Side-chain edits in a nanobody modelled against 6-carboxy-5,6,7,8-tetrahydropterin synthase

The target was 6-carboxy-5,6,7,8-tetrahydropterin synthase from an Acidobacteriota bacterium, with the sequence: MPPEFRVRVEARFEAAHFLREYRGISEPLHGHSYKVEAELAARGGGVDGDAIAVDFVSAKRKLELLAKRLDYGCINDVAPFTEINPSAENIAEWFARELQQAVDDENAVVTAVTVWEGPVNSVTYTP

Its site consisted mostly of loops, with contributions from strands and a helix. The starting binder was a 113-residue nanobody: QVQLQESGGGLVQAGGSLRLSCAASGNPKVFRVLGWYRQAPGKEREFVAAISFLGTTDYADSVKGRFTISRDNAKNTVYLQMNSLKPEDTAVYYCASILFDYWGQGTQVTVSS

This is the structural model for those sequences.
Amino acid sequence: MPPEFRVRVEARFEAAHFLREYRGISEPLHGHSYKVEAELAARGGGVDGDAIAVDFVSAKRKLELLAKRLDYGCINDVAPFTEINPSAENIAEWFARELQQAVDDENAVVTAVTVWEGPVNSVTYTP
Amino acid sequence: QVQLQESGGGLVQAGGSLRLSCAASGNPKVFRVLGWYRQAPGKEREFVAAISFLGTTDYADSVKGRFTISRDNAKNTVYLQMNSLKPEDTAVYYCASILFDYWGQGTQVTVSS
């Protein structure tokens, strides 16, 4: 079995959100300090000819661009969150899908995304 | 320097109207999501309304239909139009940055019977 390397990159952003009719109650618009961590691996495992599994400089840059779309704003303003609730679960899935699209040409697979609301609470999505 | 300055408070008869203003200055990223909170004597501060830079709004249930939040992004100013005022709306009203811990000094609203 070839060795599997998992590259982890992270980005941070400050954003407000509210959950529409969450459990029958509208919550007020409020903010969190978010951290998003993504794990990536090379398709098929291992490393390339330059001994790199995933270019973490490129992956981190792309993750930061996605985070910037939410940063200093209201997540409910950003599709698909204009329609679905911006829960940590849905945000994690959104990052995973968008990051995978951004890295499809880099022989990389997004294997997990973890979204942190503040320092201790998180949700991990595994595609 | 970040500053939030409320104005427009005062004394009004029940059923009347007031319009509060909040002028923001300093780092504009801090003001992309602004809101109003209020605190009556002896009570906890409570959420009233908030607005995002793109105009998405959220209101406390107790004020829906009576209060309208709006913003003028060119002036970095947020407004709270308060109609059909009731004595229970009496409070100090605070403008705040939703994403950061910046608060104005507050403006008193008093609704008399």

Residues were numbered sequentially along each chain, without an antibody numbering scheme. On the target, the loops supplied F18, S26 to L29 and D71 to C74, the strands E14 to A16, H30 and G31, and the helix N76 and D77. Nothing was measured; all structures and outcomes were computed predictions. Each mutant was made from, and compared with, the best design so far, termed the incumbent.

The first mutant, L54G/Y59F, altered CDR2, where L54 lay against target D77 and Y59 had no stable contact. The predicted hold on the target was tighter, and both edits were carried forward. The backbones of binder G54 and T56 now hydrogen-bonded to D77, T56 gained target C74, and F59 grazed target S26, although binder F100 lost target E14. Removing the leucine may have let the loop approach D77, but neither edit was tested alone.

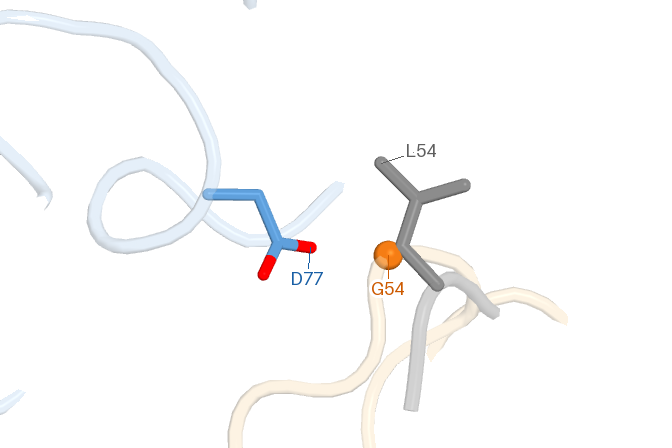
L54G beside target D77, with the old side chain in gray, the new residue in orange and the target in blue. Only one of the repeated predictions is pictured each time, with dashes for its possible hydrogen bonds; some don't hold up in repeat predictions, and the text doesn't count them.

S52H replaced a CDR2 serine that touched target C74 and hydrogen-bonded to D77. Relative to the incumbent, it was predicted to be highly detrimental to binding and was discarded. The binder could no longer be placed reliably. An imidazole ring was probably too large for a space that suited a hydroxyl.

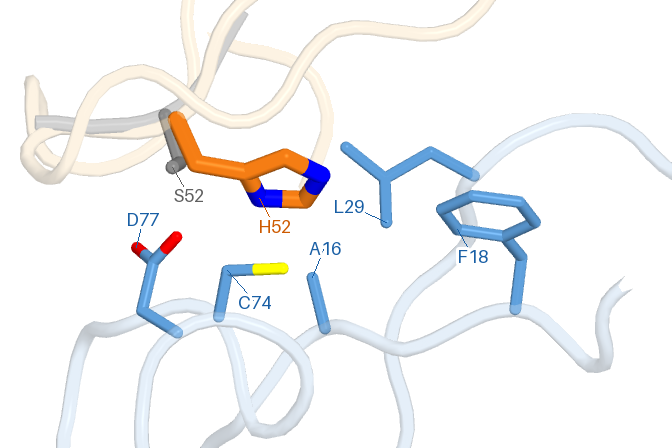
S52H laid onto the earlier design's pose, among target A16, F18, L29, C74 and D77.

F53W/G54P/G55N changed consecutive CDR2 residues: F53 had no lasting contact, G54 bonded through its backbone to target D77, and G55 brushed that aspartate. In short, the prediction was much worse, and the edits were dropped. No dependable binding geometry emerged. Proline lacks an amide hydrogen to donate to D77, a plausible cause that could not be separated from the other edits.

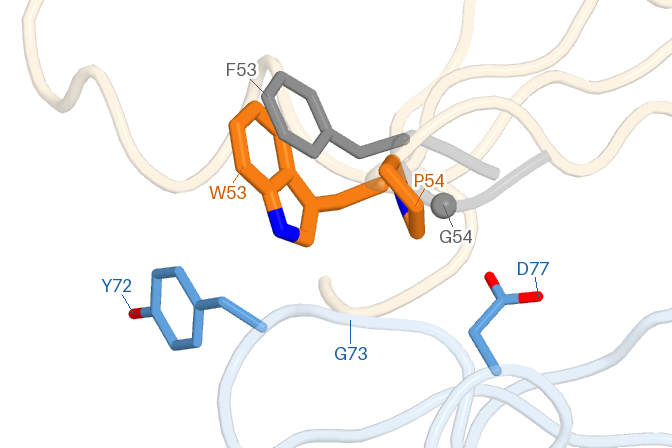
F53W and G54P with target Y72, G73 and D77.

T57Q/L99Y combined a CDR2 position that grazed target F18 with a CDR3 leucine seated against target A15, A16 and Y72. The pair greatly weakened predicted binding and was not kept. The binder's placement became uncertain. Tyrosine may have fitted the leucine's niche poorly, though Q57 could also have contributed.

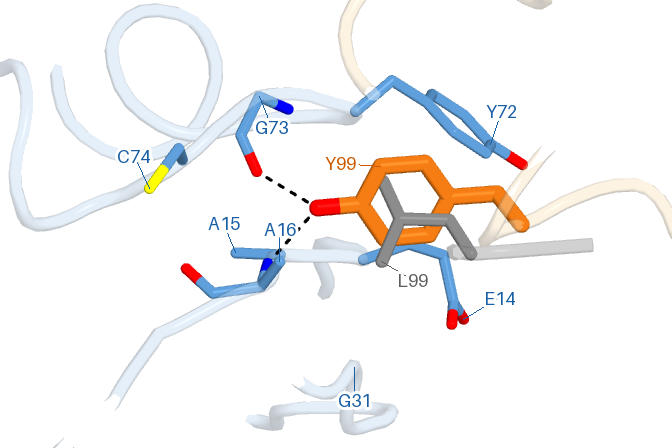
L99Y amid target residues including A15, A16 and Y72.

D58E lengthened a CDR2 aspartate that touched target F18 and L29 and hydrogen-bonded to the L29 backbone. Introduced into this binder, it was a setback for modelled binding, and the incumbent stood. E58 rested against target F18 and P28 but lost both interactions with L29, suggesting that the extra methylene carried the polar group out of position.

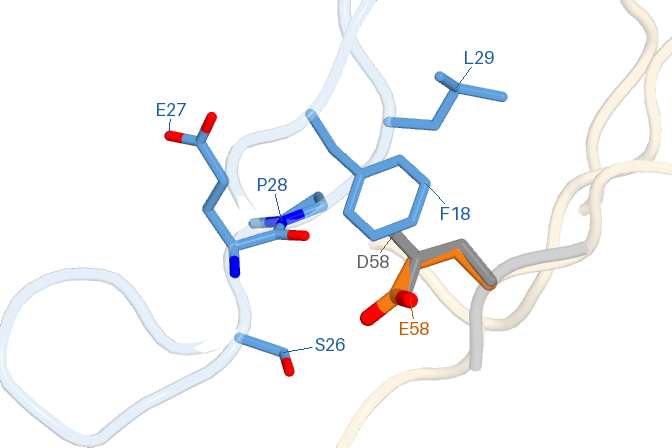
D58E with target F18 and S26 to L29.

V33W/I98E replaced a CDR1 valine touching target A16, L29 and G73 and a CDR3 isoleucine touching target H30. The computed hold was far looser, and neither edit was retained. The complex had no well-defined arrangement. Crowding by tryptophan, the cost of burying a carboxylate, or both could have been responsible.

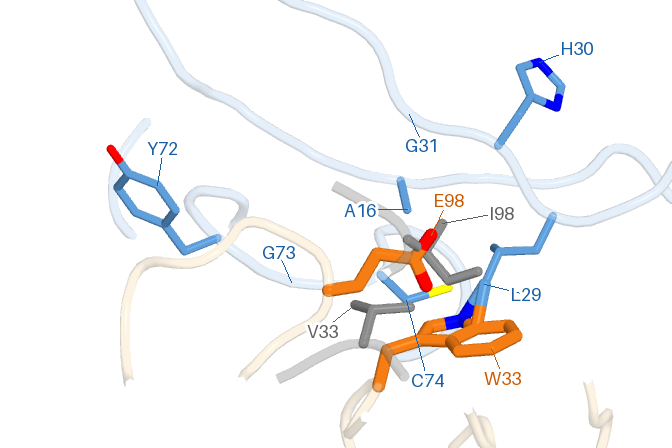
V33W and I98E near target residues including A16, L29, H30 and G73.

D58N substituted an amide for the CDR2 carboxylate beside target F18 and L29. It was predicted to benefit binding and entered the incumbent. N58 kept the aspartate's contacts while adding packing against target P28 and a hydrogen bond to the E27 backbone. Asparagine has the same reach as aspartate but can donate as well as accept hydrogen bonds, which probably suited this exposed backbone.

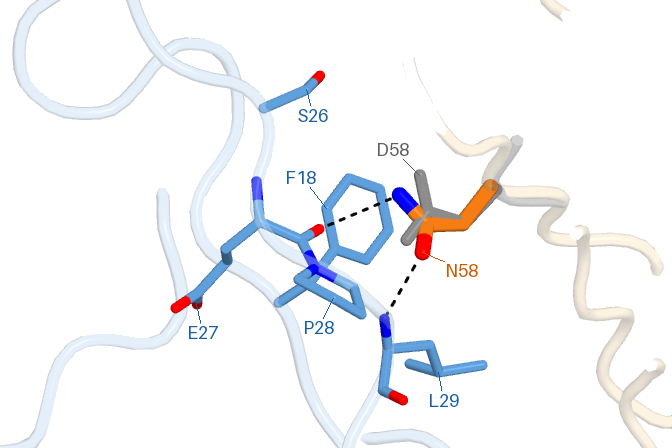
D58N with target F18 and S26 to L29.

G55K/L99W enlarged both the CDR2 glycine near target D77 and the CDR3 leucine on target A15, A16 and Y72. Put briefly, predicted binding was far worse, and the mutant was set aside. K55 only skimmed D77 despite its opposite charge, while W99 kept A15 and Y72 but exchanged A16 for E14. The indole may have been too broad to sit where leucine had.

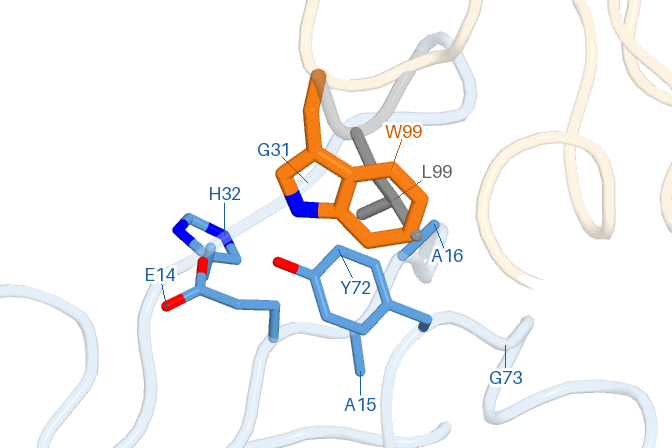
L99W with target residues including E14, A15, A16 and Y72.

G54D/I98L/F100L altered the CDR2 glycine bonded to target D77 and two CDR3 residues lying against target H30 and Y72, respectively. Together the edits sharply weakened modelled binding and were rejected. D54 placed a negative charge against D77, L98 shifted from H30 to target L29, and L100 stayed on Y72; binder T56 also lost target F18. Charge repulsion and the loss of H30 were both credible causes.

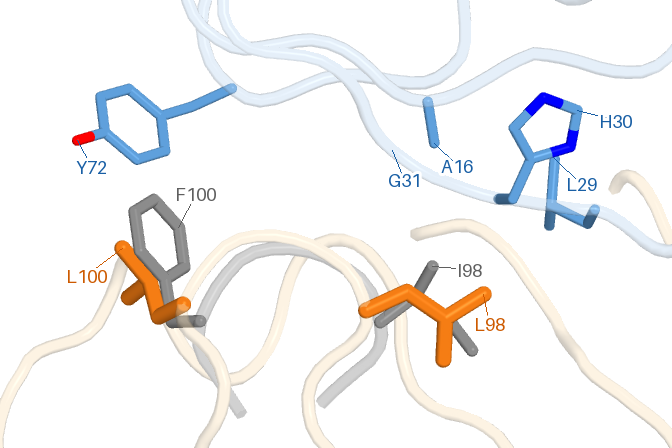
I98L and F100L with target A16, L29, H30, G31 and Y72.

V33S put a small polar residue in place of the CDR1 valine on target A16, L29 and G73. It was a neutral change for predicted binding, so valine stayed. S33 made only glancing contact with target A16, L29 and C74, and binder T56 lost C74. Binder I98, however, gained target L29, which may have compensated.

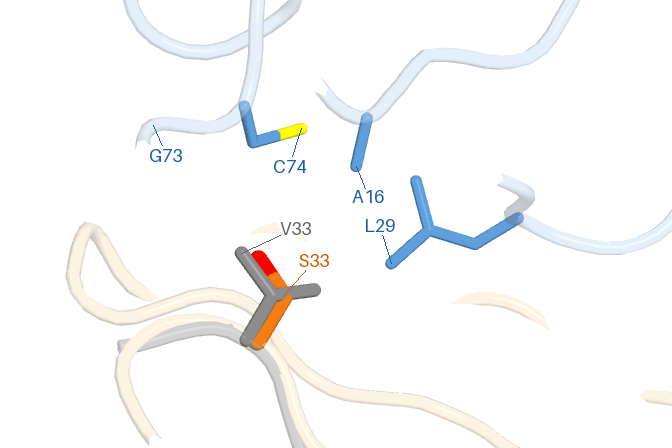
V33S with target A16, L29, G73 and C74.

F53L removed a CDR2 ring that had no consistent partner on the target. The expected hold was neither tighter nor looser, and the incumbent remained. L53 merely brushed target D77, consistent with a position at the margin of the interface.

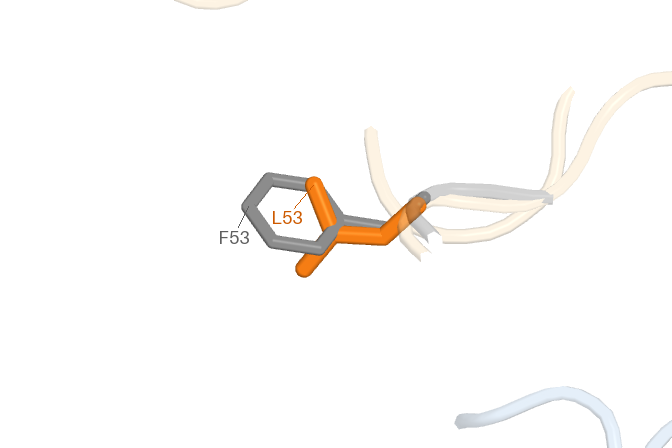
F53L, with no target residue close enough to be drawn.

A50R/L99S changed the CDR2 alanine against target L29 and the CDR3 leucine against target A15, A16 and Y72. The combination was predicted to be severely detrimental and was discarded. No reliable complex was obtained. Arginine probably needed more room than alanine left, and serine offered little nonpolar surface, but their effects were not separated.

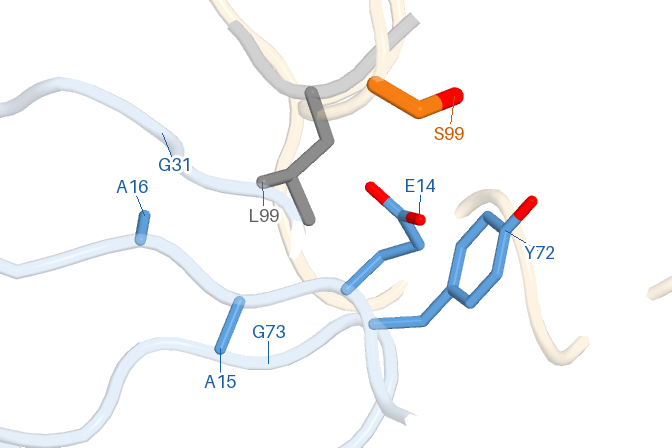
L99S near target residues including A15, A16 and Y72.

S52E/L99N replaced that same leucine together with the CDR2 serine contacting target C74 and D77. The computed verdict was much worse, leaving the incumbent in place. The binder's orientation was unresolved. Glutamate might have crowded or repelled D77, while asparagine would have been a poor substitute for hydrophobic packing.

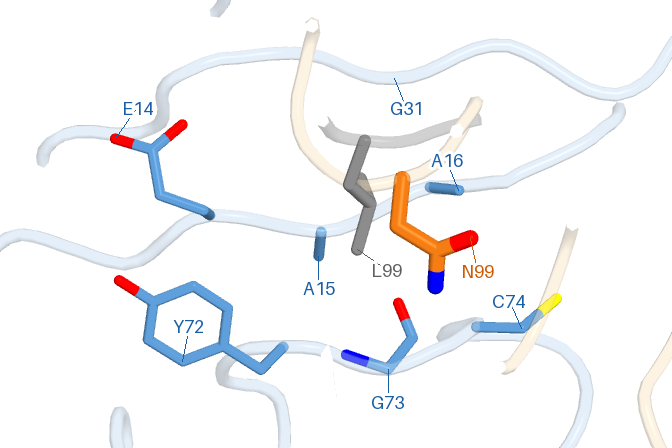
L99N near target residues including A15, A16 and Y72.

I98T made the CDR3 residue on target H30 smaller and more polar. This single edit greatly weakened predicted binding and was not adopted. T98 scarcely reached target A16, L29 and H30. Because threonine retains isoleucine's β-branch, the loss of nonpolar bulk seemed the likely explanation.

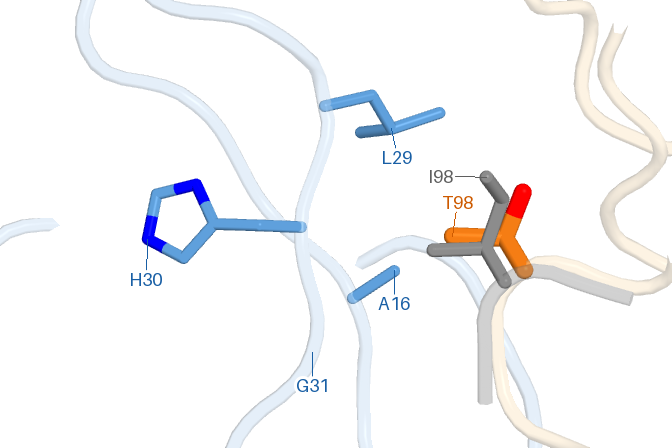
I98T with target A16, L29, H30 and G31.

T57S removed a methyl group from the CDR2 threonine that grazed target F18. In this binder it was neutral for modelled binding, and threonine was retained. S57 touched F18 just as lightly, so the methyl apparently contributed little.

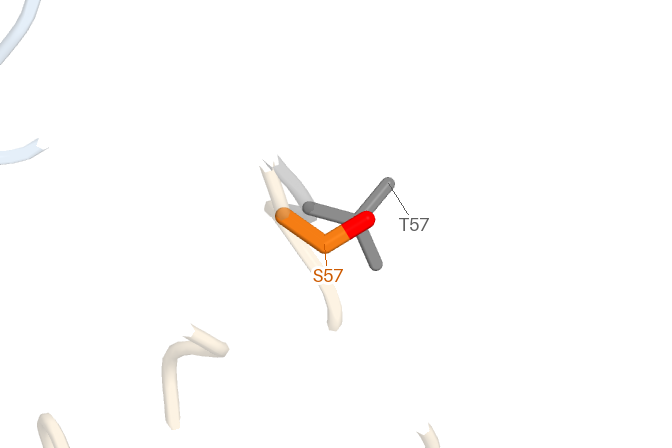
T57S, with no target residue near enough to be shown.

K29L/F53Y/F100L edited all three CDRs: binder K29 and F100 both lay against target Y72, whereas F53 had no steady partner. The predicted hold was tighter, and this mutant became the incumbent. Both new leucines packed against Y72, Y53 grazed target D77, and binder I98 gained target L29. Aliphatic side chains may have suited the tyrosine ring, but no single edit could be credited. The presence of F100L here suggested that it was not the main liability in G54D/I98L/F100L.

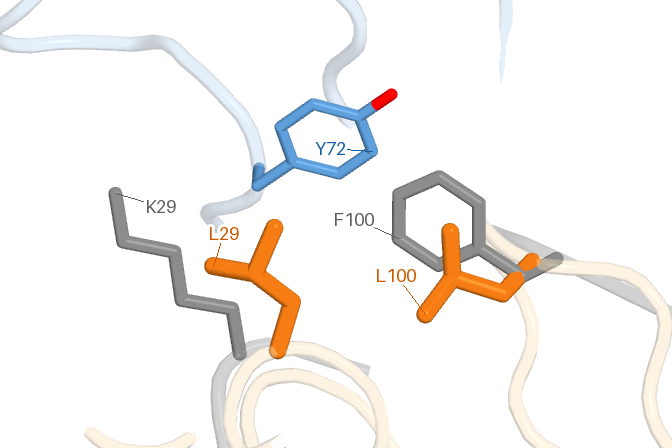
K29L and F100L with target Y72.

The best design overall carried K29L/F53Y/L54G/D58N/Y59F/F100L. It had a confidently modelled interface and was predicted to bind far better than the starting nanobody. Its sequence was: QVQLQESGGGLVQAGGSLRLSCAASGNPLVFRVLGWYRQAPGKEREFVAAISYGGTTNFADSVKGRFTISRDNAKNTVYLQMNSLKPEDTAVYYCASILLDYWGQGTQVTVSS

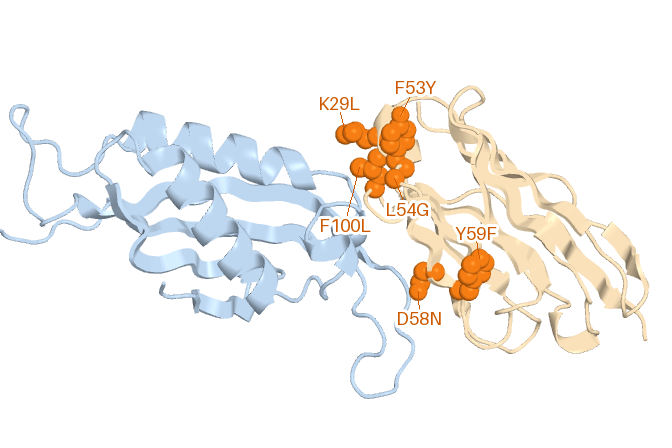
The whole final complex, with the target in pale blue, the binder in pale orange and side chains differing from the start as orange spheres.

Taken together, the predictions favored compact hydrogen-bonding residues in CDR2. Binder S52, G54 and T56 engaged target D77 through hydroxyls and backbone, while a short neutral amide at binder position 58 matched the backbone of target E27 and L29 better than either acid. Elsewhere they favored medium-sized aliphatic side chains: binder I98 against target L29 and H30, L99 against target A15, A16, Y72 and G73, and leucines at binder positions 29 and 100 against Y72. Binder V33, F47 and A50 added packing around target P28 and L29, and the binder tolerated serine at 33 or 57 and leucine at 53.

The predictions argued most directly against histidine at binder position 52, glutamate at 58 and threonine at 98. On the weaker evidence of combined edits, they also disfavored acids facing target D77, proline at binder position 54, bulky residues at 33 or 50, and aromatic or polar replacements for L99.